User: The target is a PPOX class F420-dependent enzyme: MSENTATETTTGTTKNDGPAPRVLTDQELSLLMSRQQFGVLASVRSTGHPHLSTVLYDWNAEERVLRVSSTADRLKVRQLRRDPHTSLHVSGPDVWSFAVAEGEAEIVDPADGAAPGEQPLPDRRVVILIRVSRLYGTALDIPSQD
The starting minibinder is: SQKKLFKRLKKLIKEDPKNAGIVLQEIFDVMFNEGSDYIYVGKEKIKFPYKDVSKKELIEFLKELRKELKNKKYDQAIDFLISLIEKQ

Co-folded model of the target and the binder:
Amino acid sequence: MSENTATETTTGTTKNDGPAPRVLTDQELSLLMSRQQFGVLASVRSTGHPHLSTVLYDWNAEERVLRVSSTADRLKVRQLRRDPHTSLHVSGPDVWSFAVAEGEAEIVDPADGAAPGEQPLPDRRVVILIRVSRLYGTALDIPSQD
Amino acid sequence: SQKKLFKRLKKLIKEDPKNAGIVLQEIFDVMFNEGSDYIYVGKEKIKFPYKDVSKKELIEFLKELRKELKNKKYDQAIDFLISLIEKQ
């Protein structure tokens, strides 16, 4: 008999009307960016369609700059030379958390594209330098109150 | 032939461990036809024709890379790439 009086079946666990997205603070967003190595870069095709590519990035929180090194003839490089509008989506430790860095790209030549303290880039590589104007992202406050 | 390709990549990564992340990104780019079949890394131009590369040998290379790198910050990307190749 499942006629248990366990009315606990209906008790809300933590949230009104189920889990709600939580807006992350700038510090939380920057930390998420610093903890990840790869993200999805959005660039604009000549047709207007979004182009998405997986990239290794470096996040400089103090300067608010992303750096993505690439072979110069990649589609994302050609697209960003034409239209500098870009975003980088970075997944958090679970499917419910993410950060987006929105900004404008500049393609930097091999001689000047190396990160501070590194050797100059080889010919045929460039750095996609993204000056970030907006960070945003959410997480579901799923059971963890920590 | 393909062993020579992976030996060259390993050498470049050994000479400069920062090349590991570059190689991973460039493999993704070539995998999805994001330009030519060439990877420029270090001082080298390396042809990486993904459609012709043995999936088994590529996965072996990635597993060896994961094991040999002291810095484990690329493990998630390596494991993701291995899983992606295995699903194809």
């Amino acid at each position: 008999m499942s006629e248990n009086t366990a009315t606990e079946t209906t008790t809300g666990t933590t949230k009104n009307d189920g889990p709600a997205p939580r807006v992350l603070t700038d510090q939380e967003l920057s930390l998420l960016m610093s903890r990840q190595q790869f993200g999805v870069l959005a660039s604009v095709r000549s047709t207007g369609h979004p182009h998405l590519s997986t990239v290794l990035y470096d996040w400089n929180a103090e300067e608010r700059v992303l750096r993505v090194s690439s072979t110069a003839d990649r589609l994302k490089v050609r697209q960003l030379r034409r239209d500098p509008h870009t975003s980088l989506h970075v997944s958090g430790p679970d499917v419910w958390s993410f950060a987006v860095a929105e900004g404008e790209a500049e393609i930097v030549d091999p001689a000047d594209g190396a990160a501070p303290g590194e050797q100059p880039l080889p010919d045929r590589r460039v750095v996609i330098l993204i000056r970030v104007s907006r960070l945003y992202g959410t997480a579901l406050d799923i059971p963890s109150q920590d | 032939s393909q062993k020579k390709l992976f030996k060259r990549l390993k050498k470049l990564i050994k000479e400069d461990p920062k090349n590991a992340g570059i190689v991973l990104q460039e493999i993704f780019d070539v995998m999805f036809n994001e330009g030519s079949d060439y990877i420029y890394v270090g001082k080298e131009k390396i042809k990486f024709p993904y459609k012709d590369v043995s999936k088994k040998e590529l996965i072996e290379f990635l597993k060896e890379l994961r094991k040999e790198l002291k810095n484990k910050k690329y493990d998630q990307a390596i494991d993701f790439l291995i899983s992606l190749i295995e699903k194809q």
Where do they meet?

Expert: The site combines a sheet surface, including target F38 and T54 to L56, with a basic patch formed by target R74, K76 and R125. The binder lays helix 2 across both, with strand 1, helix 4 and nearby loops alongside. All structures and outcomes here are computed predictions, untested by experiment.

User: Do the binder mutations E26L and Q76L together damage binding?

Expert: They do; predicted binding suffers badly. Binder E26, in helix 2, forms salt bridges with target R74 and R125 and hydrogen bonds with T71, while binder Q76 only grazes target Q36. The double mutant has no reliable placement. Losing the acid is a plausible cause, but neither mutation is isolated.

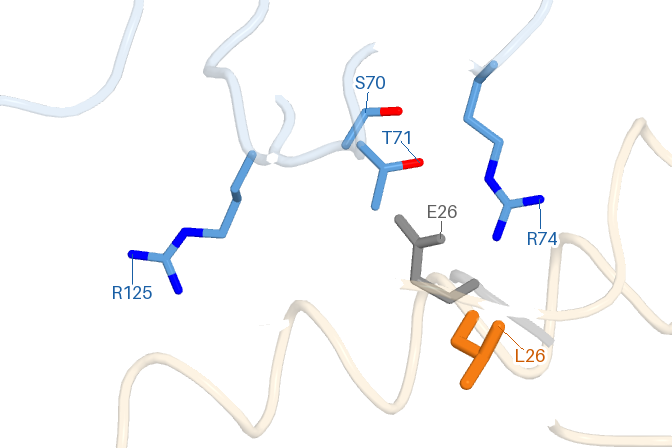
E26L beside target T71, R74 and R125, with the old side chain gray, the new one orange and target residues blue. In every panel, a dashed line is a polar contact in that particular model; the discussion ignores those that don't recur across predictions.

User: Is Q2S likely to be harmful?

Expert: No, it is predicted to be about neutral. Neither residue at this helix 1 position keeps contact with the target. The starting design remains the incumbent, the best so far.

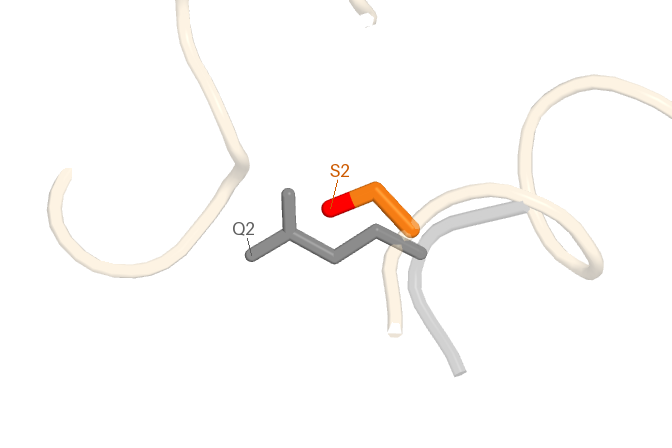
Q2S, with no target residue close enough to draw.

User: Is binding better after Q76K, or not?

Expert: Better, by prediction. Where glutamine brushes target Q36, the helix 4 lysine lies against Q37 and hydrogen bonds to the backbone of R35, probably helped by its longer reach. Binder N33 also engages target S53 and T54, though a few contacts elsewhere lapse. Q76K joins the incumbent.

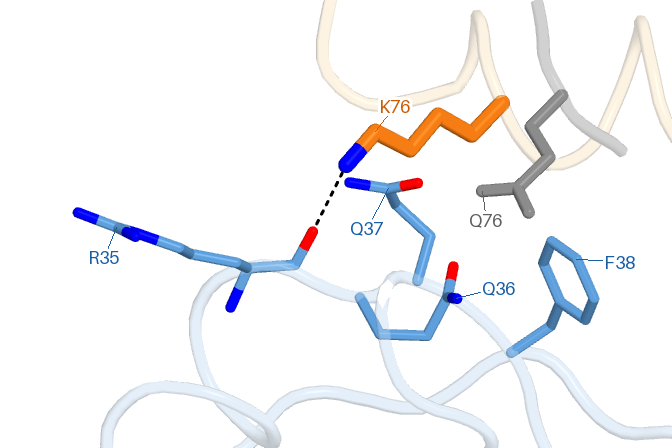
Q76K near target R35, Q36, Q37 and F38.

User: Does E34D leave binding unchanged?

Expert: No, predicted binding drops sharply. The binder's loop glutamate rests against target R74 and L75 and hydrogen bonds to the L75 backbone. Aspartate keeps the charge but only skims those residues and H51, suggesting that it is a carbon too short.

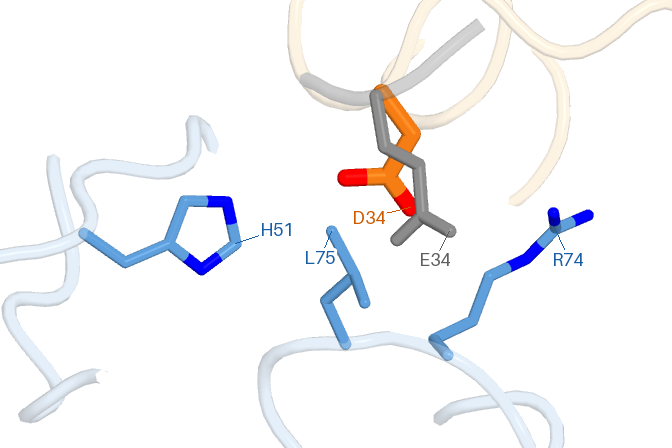
E34D near target H51, R74 and L75.

User: Assess whether E34M with I39R damages binding.

Expert: It does, severely in the prediction. No dependable complex emerges. Methionine has length but lacks the carboxylate of binder E34, and arginine adds positive charge to strand 1, where I39 sits just within reach of target R74. Either could be responsible.

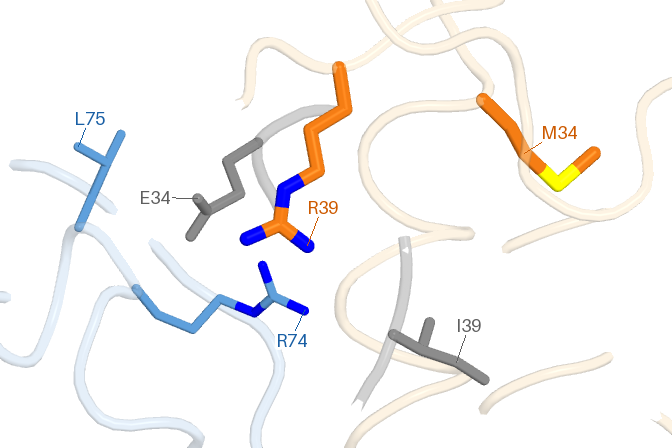
E34M and I39R laid onto the earlier design's pose, with target R74 and L75.

User: Are N33T and G42Y together likely to be harmful?

Expert: Yes, the predicted harm is large. Binder N33 nestles against target S53 and T54, with hydrogen bonds to H51 and the T54 backbone; threonine keeps only the S53 contact. In another binder loop, tyrosine leans on target R125, whereas glycine skims D123. That added contact doesn't rescue the pair, and the blame can't be divided.

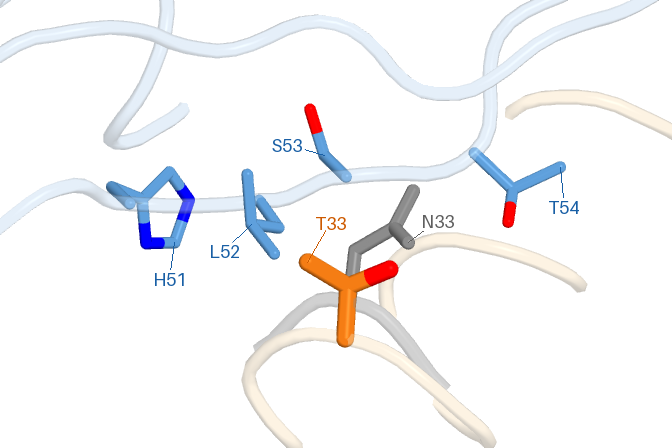
N33T beside target H51, L52, S53 and T54.

User: Is binding better after I22T with E26D, or not?

Expert: Better, yes, as modelled. Binder residue 22 still touches target R125, and aspartate keeps both salt bridges, to R74 and R125, while losing the T71 hydrogen bond. Further along helix 2, binder F28 gains target F38 and L56, and binder F32 gains T54, although binder E34 and K76 shed some contacts. The helix may seat better on the sheet. Both mutations enter the incumbent, their separate effects unresolved by this design.

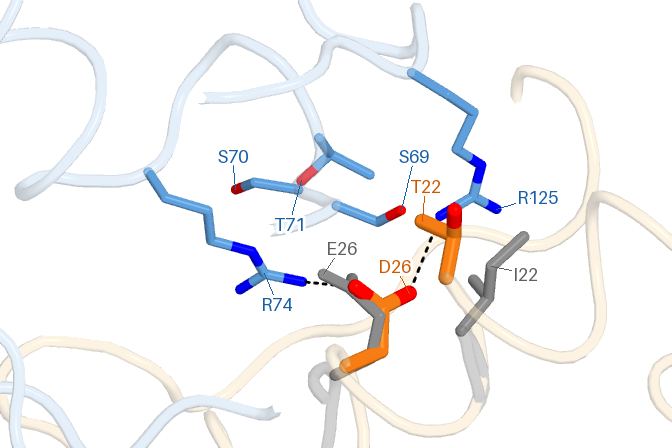
I22T and E26D near target S69, T71, R74 and R125.

User: Does E34A leave binding unchanged?

Expert: No, computed binding falls steeply. In this incumbent, binder E34 forms a salt bridge with target R45; with alanine, the binder finds no convincing position. Alongside E34D, this suggests that the position needs both charge and reach.

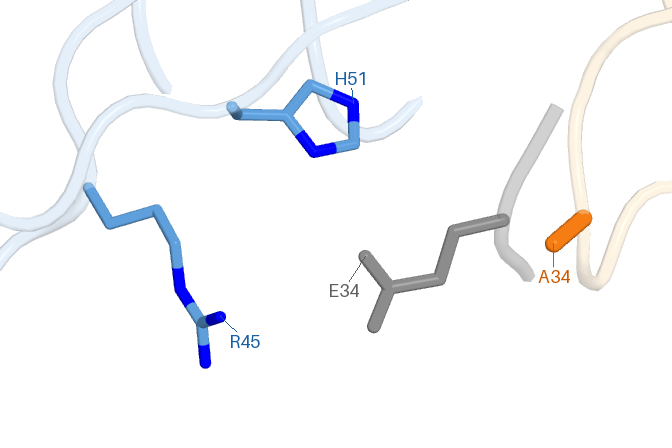
E34A near target R45 and H51.

User: Assess whether N33G damages binding.

Expert: It does; the model shows a heavy loss. The asparagine's contact with target S53 and hydrogen bond to the T54 backbone vanish. Binder E34 swaps target R45 for K76, and binder F28 leaves target F38 and L56. N33 appears to hold its neighbors in place.

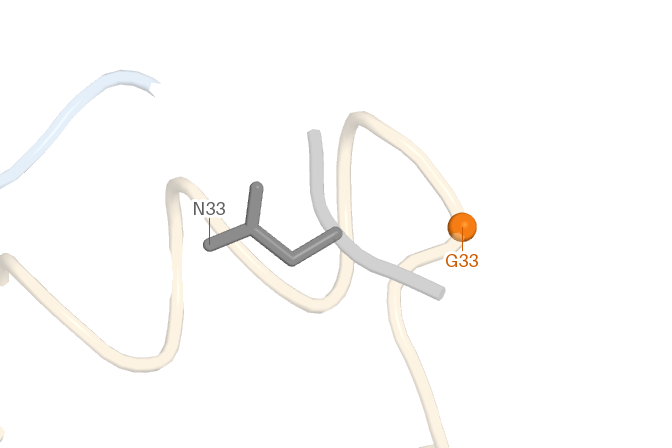
N33G, with the old binder laid onto the new pose and no target residue close enough to draw.

User: Is L24F likely to be harmful?

Expert: Yes, very harmful, the prediction says. Both side chains touch target L56, but with phenylalanine, neighboring binder Q25 loses target V55 and its hydrogen bond to the L56 backbone. Binder K45 also loses its salt bridge with target D73. The bulkier ring may nudge helix 2 out of position.

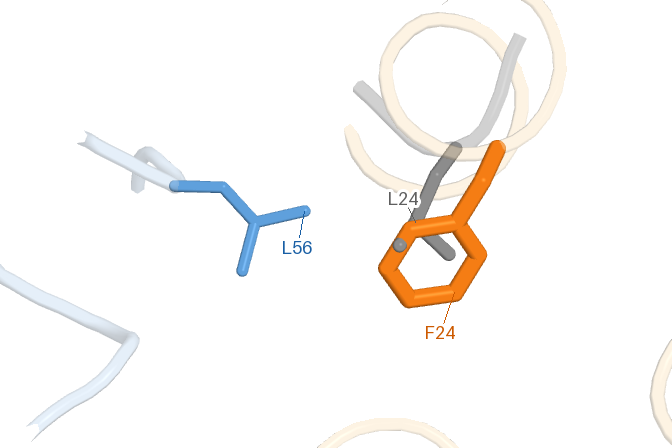
L24F against target L56.

User: Is binding better after A77R, or not?

Expert: It's predicted to be far worse. This helix 4 alanine sits lightly against target Q37, F38 and L56, and arginine leaves the binder without a credible placement. A long, charged side chain probably can't fit this close, partly hydrophobic spot.

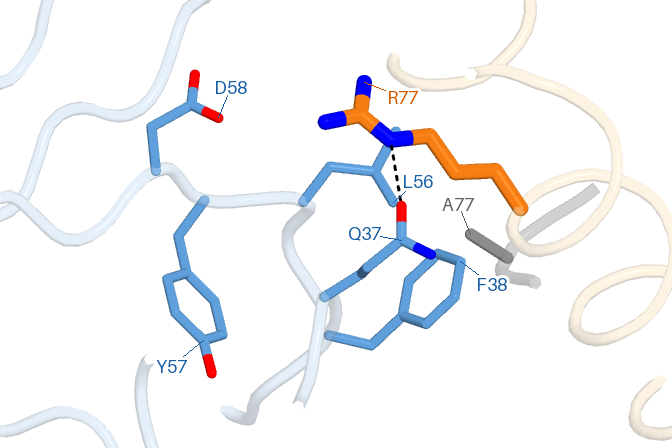
A77R among target Q37, F38, L56 and D58.

User: Do K73A and F80M together leave binding unchanged?

Expert: No, modelled binding goes down a long way. Binder K73, in the loop before helix 4, pairs with target D58 and hydrogen bonds to the Y57 backbone; alanine merely brushes Q37. Methionine keeps binder F80's contact with target F38. The lost lysine bonds are the more visible explanation, but losing the ring may also matter.

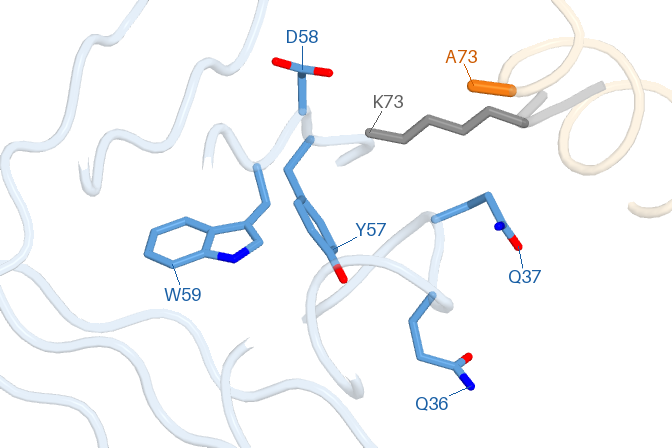
K73A near target Q37, Y57 and D58.

User: Assess whether N33S damages binding.

Expert: It does; predicted binding suffers greatly. Serine only grazes target S53 and K76, and the hydrogen bond to the T54 backbone is gone. Threonine and glycine lack that bond too, so asparagine's longer amide side chain seems to be what spans the gap.

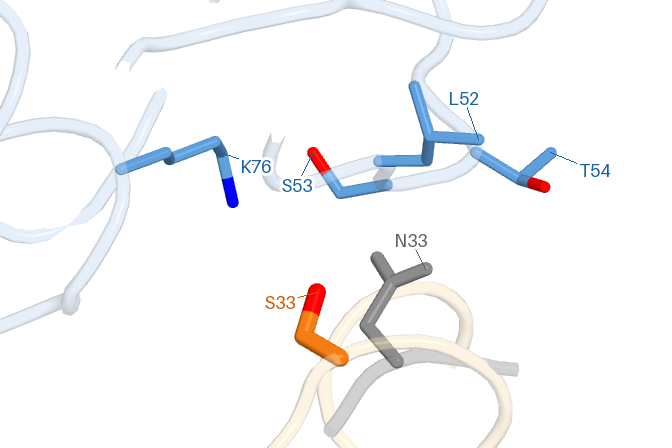
N33S near target S53, T54 and K76.

User: Is G42L likely to be harmful?

Expert: Yes, it is expected to be very harmful. Glycine is faintly in touch with target D123, and leucine with R125, which explains little. However, binder Y38 and Y40 lose contacts with target D73. The loop may need glycine's backbone freedom to position strand 1, which would also fit the design containing G42Y.

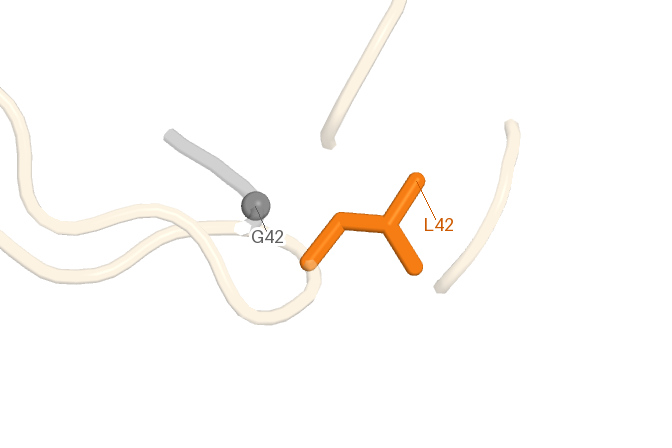
G42L, with the old binder laid onto the new pose and no target residue close enough to draw.

User: Is binding better after T22Q with Y38Q, or not?

Expert: Much worse, by prediction. Binder T22 touches target R125, while binder Y38 lies against target D73 and R74 and hydrogen bonds to both. With two glutamines, no trustworthy arrangement is found. Removing the well-connected tyrosine is a plausible cause, but it isn't tested alone.

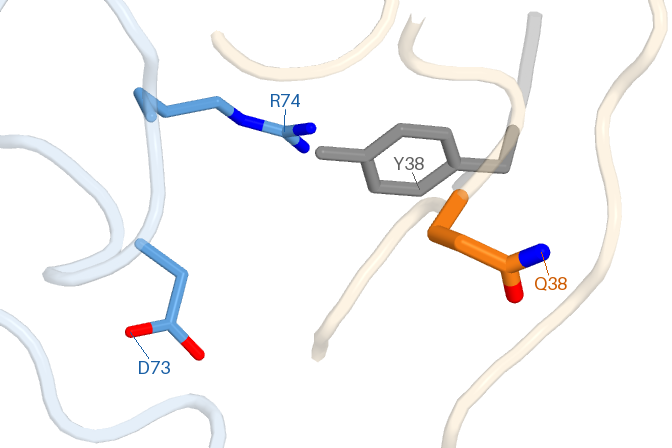
Y38Q beside target D73 and R74.

User: Does T22I leave binding unchanged?

Expert: No, predicted binding goes up. Threonine touches only target R125, whereas the larger isoleucine also covers S69 and S70, apparently filling the space better. Binder K72 and D75 gain backbone hydrogen bonds to target Q37, and binder K76 regains the target R35 backbone. T22I joins the incumbent. Since it restores the original residue, the earlier paired gain can be attributed to E26D.

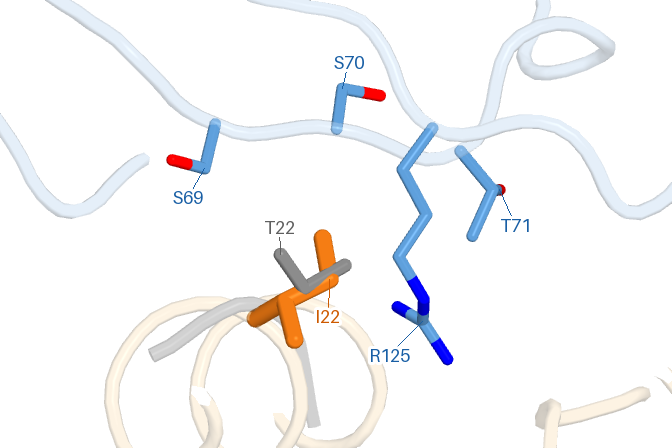
T22I near target S69, S70, T71 and R125.

User: Assess whether F28D damages binding.

Expert: It does, and the computed loss is large. The binder's helix 2 ring lies against target F38, T54 and L56, while aspartate hardly reaches T54. The binder shifts, and its I22 leaves target S69 and S70. A small, charged group is presumably a poor cover for this largely nonpolar patch.

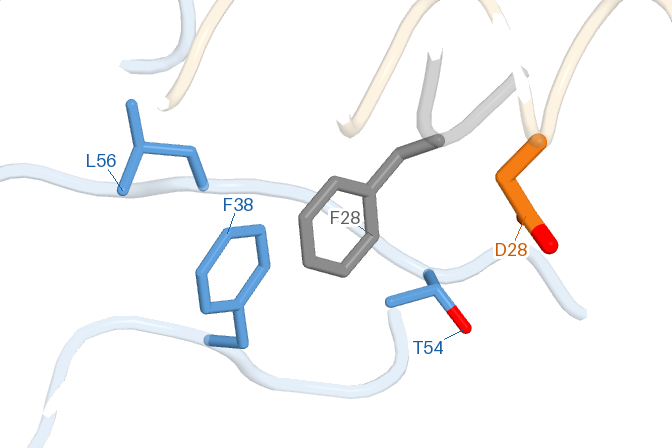
F28D facing target F38, T54 and L56.

User: Are D75A and F80N together likely to be harmful?

Expert: Yes, strongly so in the model. In helix 4, binder D75 has a backbone hydrogen bond to target Q37, and binder F80 rests on target F38. Alanine makes no lasting contact, and asparagine only skims Q37. Helix 2 loses contacts too. Uncovering target F38 may contribute, though the two effects can't be separated.

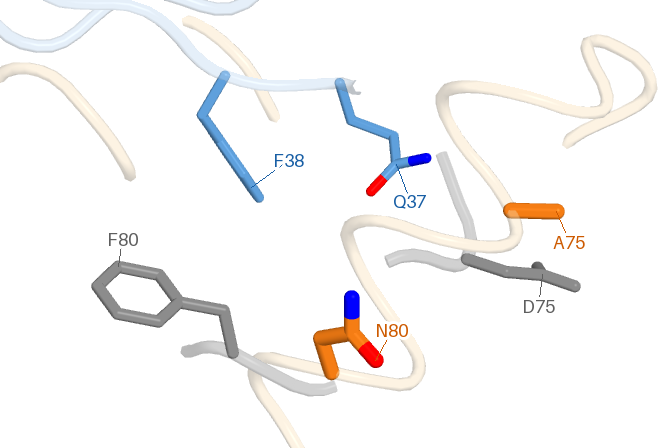
D75A and F80N near target Q37 and F38.

User: Which design is best overall?

Expert: The one carrying E26D and Q76K, with I22 restored. It is predicted to bind far better than the start, with a confidently modelled interface.
Its sequence is: SQKKLFKRLKKLIKEDPKNAGIVLQDIFDVMFNEGSDYIYVGKEKIKFPYKDVSKKELIEFLKELRKELKNKKYDKAIDFLISLIEKQ

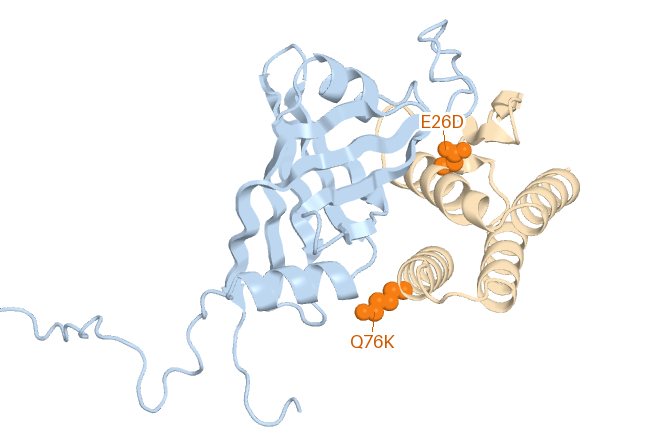
The final complex, with the target pale blue, the binder pale orange and side chains that differ from the start as orange spheres.

User: What does this target want from a binder?

Expert: The predictions favor acids facing the target's basic residues, with length suited to each position: a short aspartate at binder 26 for target R74, and a longer glutamate at binder 34 for target R45. On the sheet, they favor aromatic F28 over target F38, T54 and L56, asparagine at binder 33 for the T54 backbone, and isoleucine at binder 22 against target S69, S70 and R125. Lysine at binder 76 suits the target's R35 backbone and Q37.

Binder Y38, K73 and F80 also look worth keeping, for target D73, D58 and F38 respectively, though each is changed only in a pair. Binder Q25 bonds to the target's sheet backbone and binder D29 pairs with target R74 and K76, but neither is tested.

The predictions argue against shortening binder N33 or E34, replacing F28 with an acid, and adding bulk at L24, G42 or A77, where even a light contact may mean there is little room to spare.